# Designing a minibinder for a Streptomyces DUF6879 domain-containing protein

Target sequence: MEPWTRLIRRVTGEGKTVRRVRVVTEPHTPYIQWEHTTTALDEEAGEEIRWLPRHRLPESITFPVGGNDWWLYDDRLLAVGHFGPDGRVLGSELIEDPDTVAECVRLRDLLWSAAIPHPEYKP

Starting binder: MRKRRRVFVSPKMSREELKEIVKDYPTVEVEEIEFPDPNFDKSREEMRELMIILLELMEEINS

This is the structural model for those sequences.
């Protein structure tokens, strides 16, 4: 059993929510094709996953923490992934600044509303 | 510490170090926004492992 899906089953079984929006460029790279193929397993574990093609983003959207992966916990704590120029993982920046978190909460709501549920996403 | 606004964590830190950092952050909801970039695709799984550890530690504190 994958560590991620085991964790997700536990957390969602407790009534908590785990959601993901994948903002992707089409056509998909091999990595994103792999993610698409395996998404059903994540949803079976209880993760809610939606896809957002970048061409559907409103041009007015600004990303307050850049174009890196980020995680939002309880609308209170933000974790932003940082990669070096060679693509290696530097780590994650944990941010609780209220103004930055609030911007990301608003962006999360916009992205989630615009994103396509996995069963409906036909790349 | 209420004044700590930005904290950096890395994959090389021990679970004990990470637990001390997240001990005040109970978690009820988790949401991820992915922005895949071909330059980082190989490394994304390592980043995800760090995030899994953080979430596991937050869950231990909440439980």
């Amino acid at each position: 059993m994958e560590p991620w899906t085991r964790l997700i089953r536990r957390v969602t079984g407790e009534g908590k929510t785990v959601r993901r929006v994948r903002v992707v460029t089409e056509p998909h790279t091999p990595y994103i094709q792999w993610e698409h193929t395996t998404t059903a397993l994540d949803e079976e574990a209880g993760e809610e996953i939606r896809w957002l093609p970048r061409h559907r983003l409103p041009e007015s959207i600004t990303f307050p923490v850049g174009g890196n992966d980020w995680w939002l916990y309880d609308d209170r704590l933000l974790a932003v992934g940082h990669f070096g120029p060679d693509g290696r993982v530097l780590g994650s920046e944990l941010i609780e600044d209220p103004d930055t978190v609030a911007e990301c909460v608003r962006l999360r709501d916009l992205l989630w509303s615009a994103a396509i549920p996995h069963p409906e996403y036909k790349p | 510490m209420r004044k700590r606004r930005r904290v950096f964590v890395s994959p090389k830190m021990s679970r004990e170090e990470l637990k001390e950092i997240v001990k005040d952050y109970p978690t009820v909801e988790v949401e991820e926004i992915e922005f895949p970039d071909p330059n980082f695709d190989k490394s994304r799984e390592e980043m995800r492992e760090l995030m899994i550890i953080l979430l596991e530690l937050m869950e231990e504190i909440n439980s």

All structures and outcomes described here are computed predictions, not experimental measurements.

## The binder's second strand

Q: What does the substitution E31D do to the starting binder?

A: It is computed to be favorable, and this design becomes the current lead. The shorter acid keeps the salt bridges to target R19 and R108 and the backbone pairing with target L72. It also sits near the like-charged target D75, so the contacts do not explain the gain.

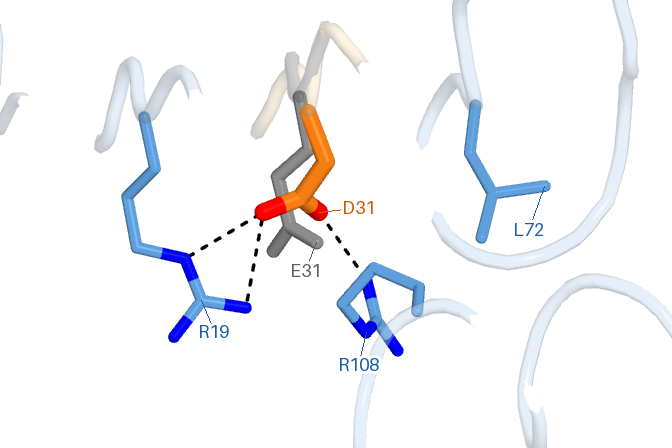
E31D beside target R19, L72 and R108, with the old side chain gray, the new one orange and target residues blue. In every panel, a dashed line is a polar contact in that particular model; the description keeps to bonds found in a majority of the models.

Q: How does I33P compare with the current lead?

A: The modelled interface deteriorates severely, with no reliable pose, and the substitution is dropped. Binder I33 packs against target V21, W70 and L111 and pairs with the W70 backbone. Proline lacks an amide hydrogen and fits strands poorly, which probably disrupts that pairing.

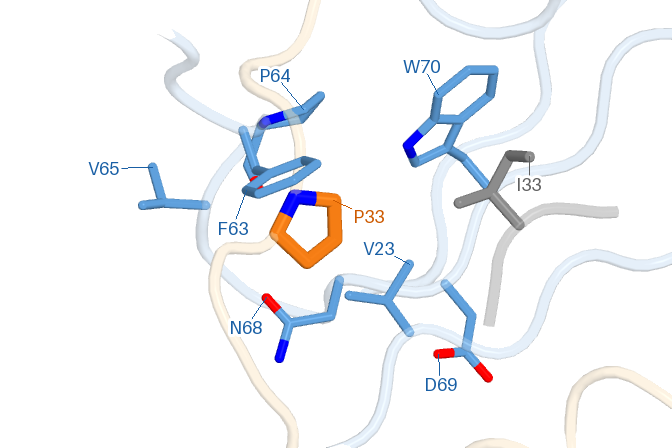
I33P superimposed on the earlier design's pose, near target V23, F63 and W70.

## Loops and the second helix

Q: What follows from R5L/E59D?

A: Predicted affinity is higher, and both substitutions enter the current lead. Binder R5 only grazes the target, whereas L5 packs against target E96 and makes a backbone hydrogen bond to it. In the helix, D59 retains the salt bridge to target K16 and adds one to R10. Either change could be responsible.

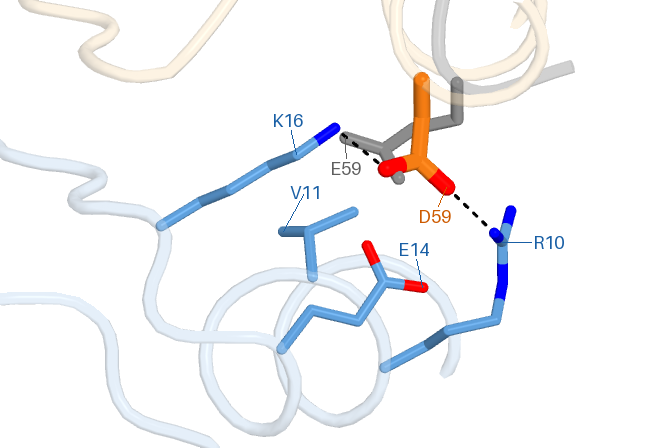
E59D with target R10, V11, E14 and K16.

Q: How does L54F, in the same helix, fare?

A: It is predicted to weaken binding and is not kept. The ring packs against target L94, which leucine scarcely reaches, but binder R44 loses its packing on target Y31. The extra bulk may shift the helix.

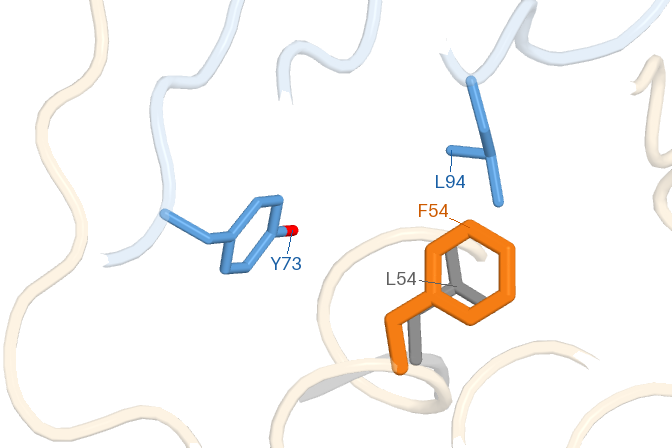
L54F with target Y73 and L94.

Q: What about T27V, just before the second strand?

A: This is predicted to stabilize the complex and joins the current lead. Valine keeps the backbone hydrogen bond to target K16 and the packing on Y73, while giving up contact with D74. A methyl in place of the hydroxyl plausibly suits the aromatic neighbor. Binder D59 also gains a backbone hydrogen bond to target K16.

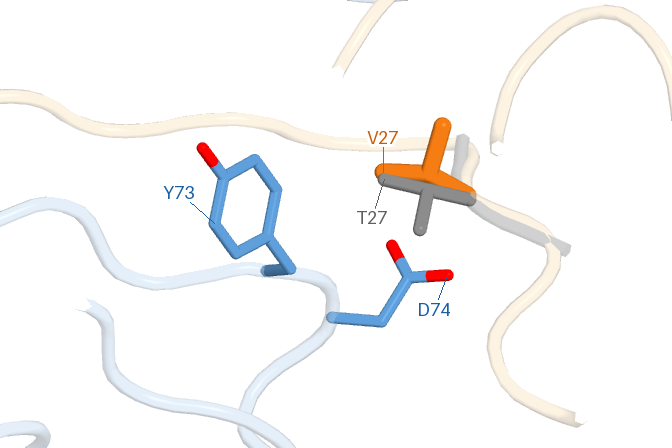
T27V with target Y73 and D74.

Q: What is the effect of P11V, just after the first strand?

A: Predicted affinity is lower, so proline stays. Binder P11 rests on target V89, while valine finds no lasting contact. The rigid ring may hold this loop against the target.

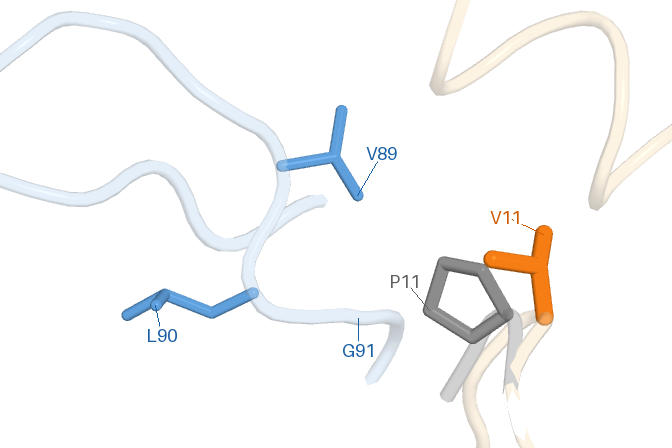
P11V with target V89, L90 and G91.

## Along the two strands

Q: How does I33V/L55F perform?

A: The pair is computed to be unfavorable and is discarded. Binder V33 still contacts target W70 and L111 but no longer reaches V21. In the helix, F55 keeps target L7 and trades W4 for V11 and V18. Lost strand packing or added helix bulk could each contribute.

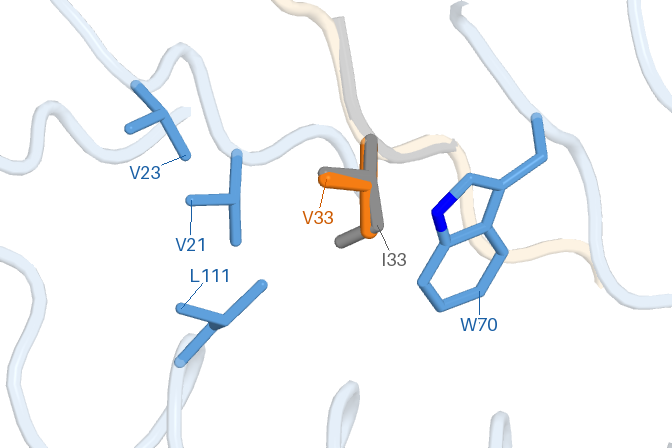
I33V with target V21, V23, W70 and L111.

Q: What does V9L do in the first strand?

A: It is predicted to weaken binding greatly, and valine is retained. Leucine makes the same backbone pairing with target S92 and the same packing on S92 and L94, so local contacts give no explanation. Binder D24, V27 and F35 lose backbone hydrogen bonds to the target, perhaps because the longer side chain displaces the binder.

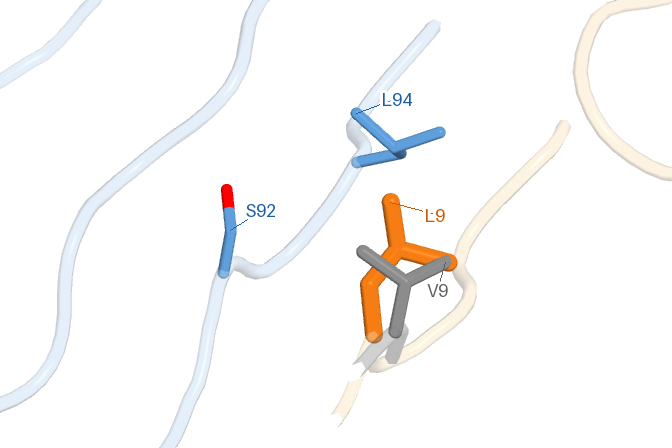
V9L with target S92 and L94.

Q: And S10M/E34H?

A: The modelled interface deteriorates sharply, and neither substitution is kept. Binder position 10 has little target contact with either side chain. H34 replaces salt bridges to target R20 and R22 with hydrogen bonds to E35 and D69, while binder P11 loses target V89. This design cannot separate the two effects.

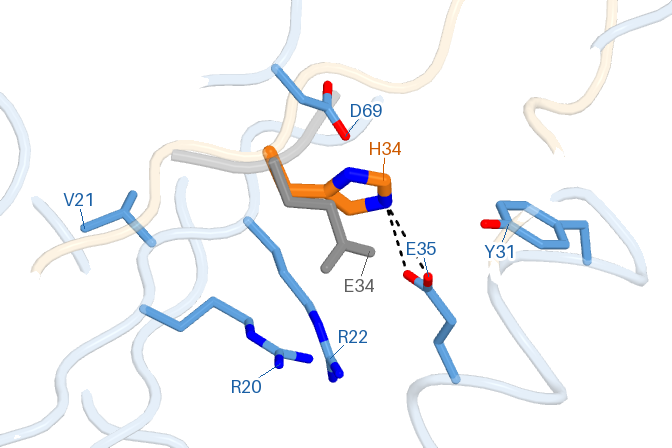
E34H with target R20, R22, E35 and D69.

Q: What happens with I33R?

A: It is computed to be highly unfavorable, giving no dependable pose, and is set aside. Arginine can still form backbone hydrogen bonds, so the likelier problem is a long, charged side chain at the hydrophobic patch of target V21, W70 and L111.

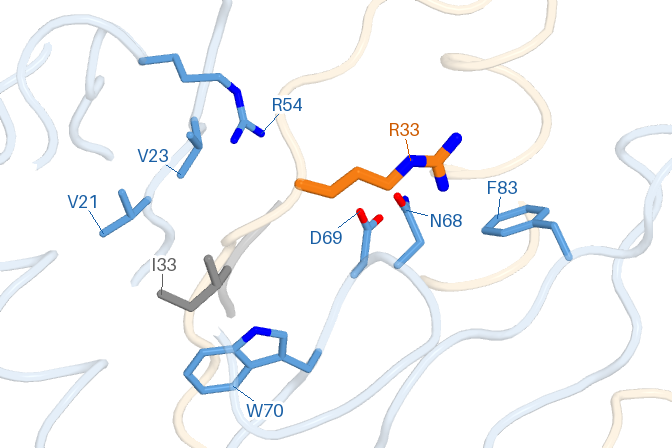
I33R superimposed on the earlier design's pose, near target V21, V23 and W70.

## From the second strand into the adjoining loop

Q: How does N39I affect the current lead?

A: It is predicted to destabilize the complex and is not adopted. Asparagine brushes target G87, and isoleucine makes no steady contact. So small a change explains little, though asparagine may better support the loop's shape.

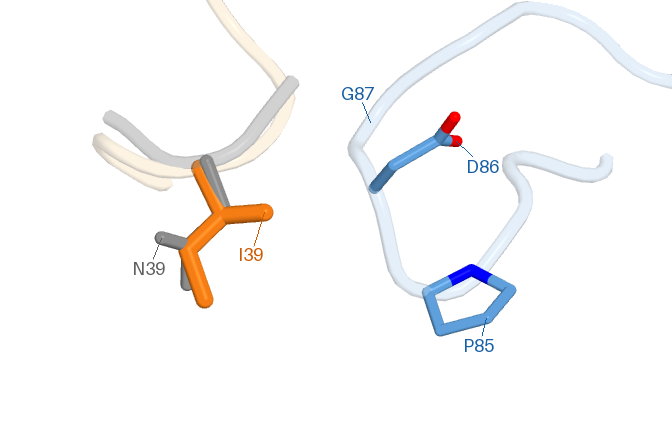
N39I with target P85, D86 and G87.

Q: What results from E32D/F35R?

A: Predicted affinity is much lower, and the current lead stands. Binder D32 preserves the salt bridge to target R20 and the contacts with W71. R35 still touches target V23 and F63 but loses backbone hydrogen bonds to N68 and D69. Putting a charge against those nonpolar residues is the likelier cause, though it is not tested alone.

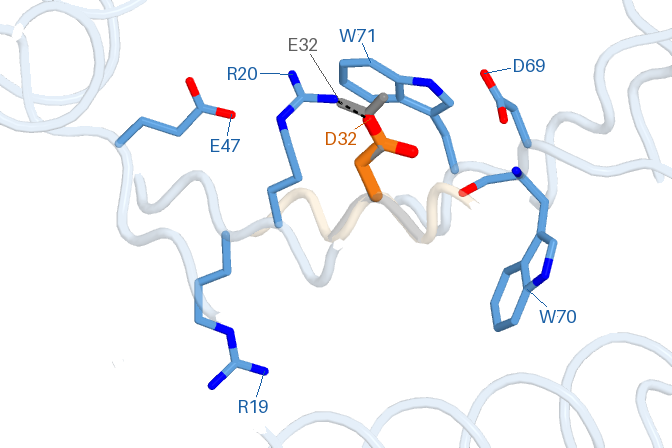
E32D with target R19, R20, E47, D69 and W71.

Q: What does F35N do by itself?

A: It is predicted to destabilize the complex strongly, so phenylalanine remains. Asparagine gains a hydrogen bond to target R54 and touches G67, but abandons V23 and F63. Together with the arginine design, this suggests that the site needs a sizable hydrophobic group.

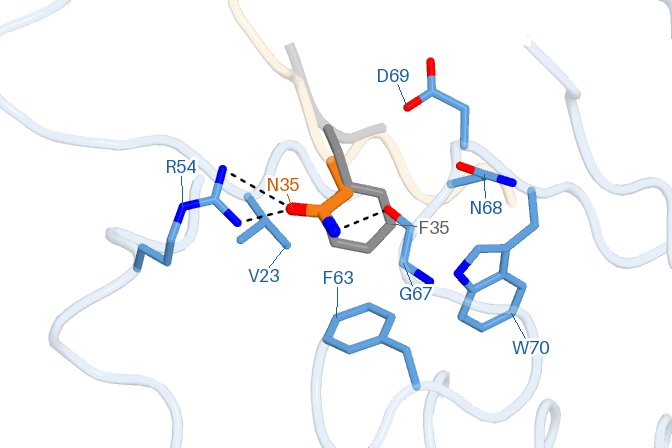
F35N with target V23, R54, F63 and G67.

## Side chains of the second strand

Q: How does E29D fare?

A: The modelled interface deteriorates, and glutamate stays. Aspartate keeps the backbone bonds to target D74 and adds hydrogen bonds to T17, but brings its charge close to D74. That repulsion may outweigh the new bonds.

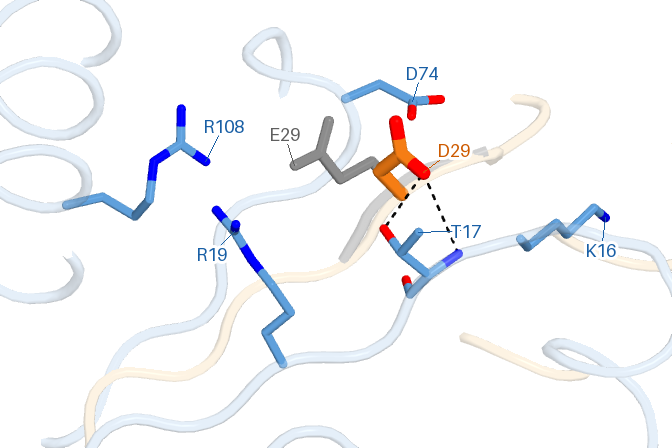
E29D with target K16, T17 and D74.

Q: What is the outcome of E32I?

A: It is predicted to strengthen binding and is carried into the current lead. Glutamate makes a salt bridge to target R20 and a hydrogen bond to W71, but lies near the acidic E47 and D69. Isoleucine keeps the backbone pairing with target R19 and V21, still packs on R20 and W71, and reaches W4. Added nonpolar packing and relief from repulsion apparently outweigh the lost polar bonds.

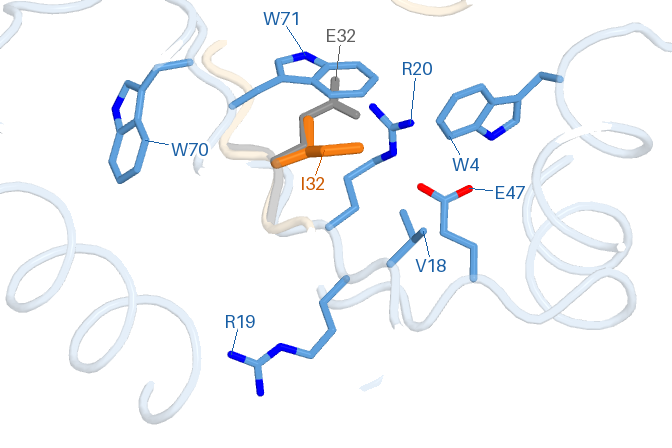
E32I with target W4, R20, E47 and W71.

Q: What about E34N?

A: Predicted affinity is essentially unchanged, and the current lead keeps glutamate. Asparagine preserves the backbone pairing with target V21 and V23. It loses the salt bridges to R20 and R22, but hydrogen-bonds to R20 and D69 and removes like-charge contacts with E35 and D69. These effects may cancel, so lost charge alone probably does not explain the S10M/E34H result.

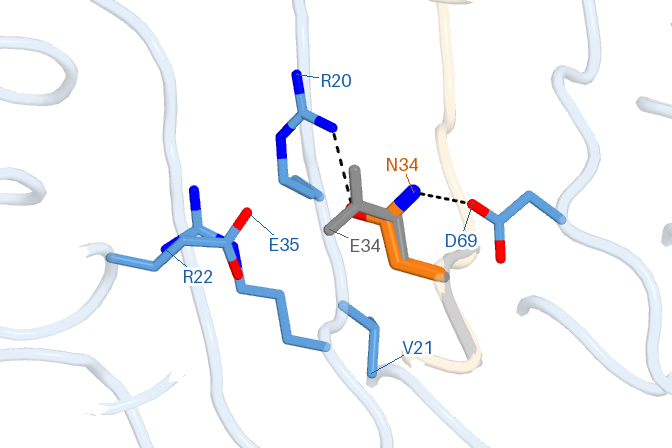
E34N with target R20, R22, E35 and D69.

Q: What does I32F do?

A: It is computed to be very unfavorable and is not retained. Phenylalanine keeps isoleucine's contacts and adds target V18, but binder V30 loses its packing on target V18 and W71. The ring probably crowds its neighbor out of a shared space.

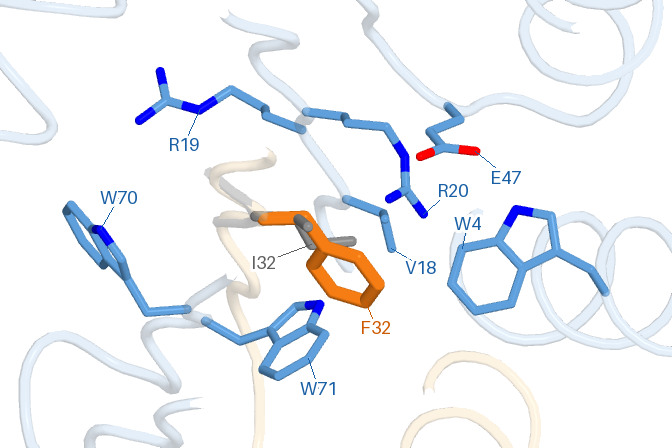
I32F with target W4, V18, R20 and W71.

Q: How does V30Y compare?

A: Predicted affinity falls steeply, and valine is kept. Tyrosine maintains the backbone pairing with target T17 and R19 and the packing on V18 and Y73, but exchanges W71 for V11. Binder I52 and N62 also lose target contacts, suggesting that the ring disturbs the helix.

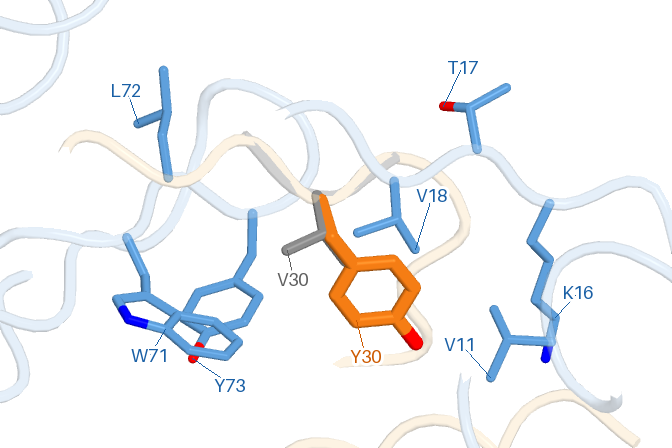
V30Y with target V11, V18, W71 and Y73.

## What the target wants from a binder

The best design overall carries R5L/T27V/E31D/E32I/E59D. It has a confidently modelled interface and much higher predicted affinity than the starting binder.

Final binder: MRKRLRVFVSPKMSREELKEIVKDYPVVEVDIIEFPDPNFDKSREEMRELMIILLELMDEINS

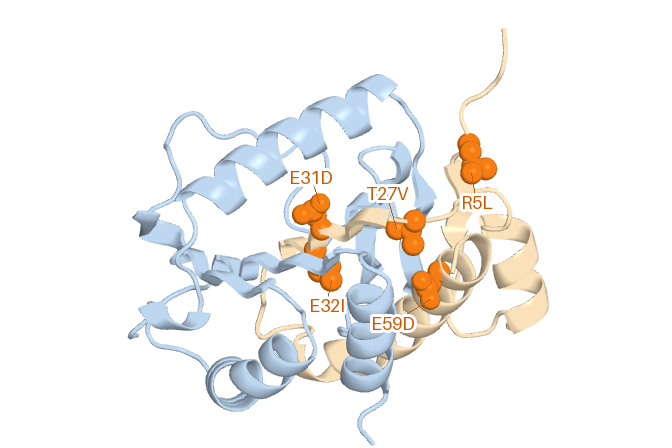
The final complex, with the target pale blue, the binder pale orange and side chains that differ from the start as orange spheres.

The predictions favor a binder anchored by backbone pairing. Binder residues 5, 7 and 9 pair with target E96, L94 and S92, while residues 28 to 34 run between target T17 to V23 and W70 to D74. Along these strands, β-branched hydrophobic side chains do best at binder V9, V30, I32 and I33. The neighboring loops favor proline at 11, valine at 27, phenylalanine at 35 and asparagine at 39. The helix contributes nonpolar packing through binder M47, M51, I52 and L55.

Acids are favored where they meet the target's basic residues: binder D31 with target R19 and R108, and binder D59 with target R10 and K16, although D59 is tested only alongside L5. Among mixed charges the preference fades, and position 34 accepts glutamate or asparagine.

The predictions argue against extra bulk at binder positions 9, 30, 32 and 54, proline or arginine at 33, a polar replacement at 35, and a shorter acid at 29 beside target D74. An added contact is no guarantee of a better design, since several substitutions that gain one lose others nearby.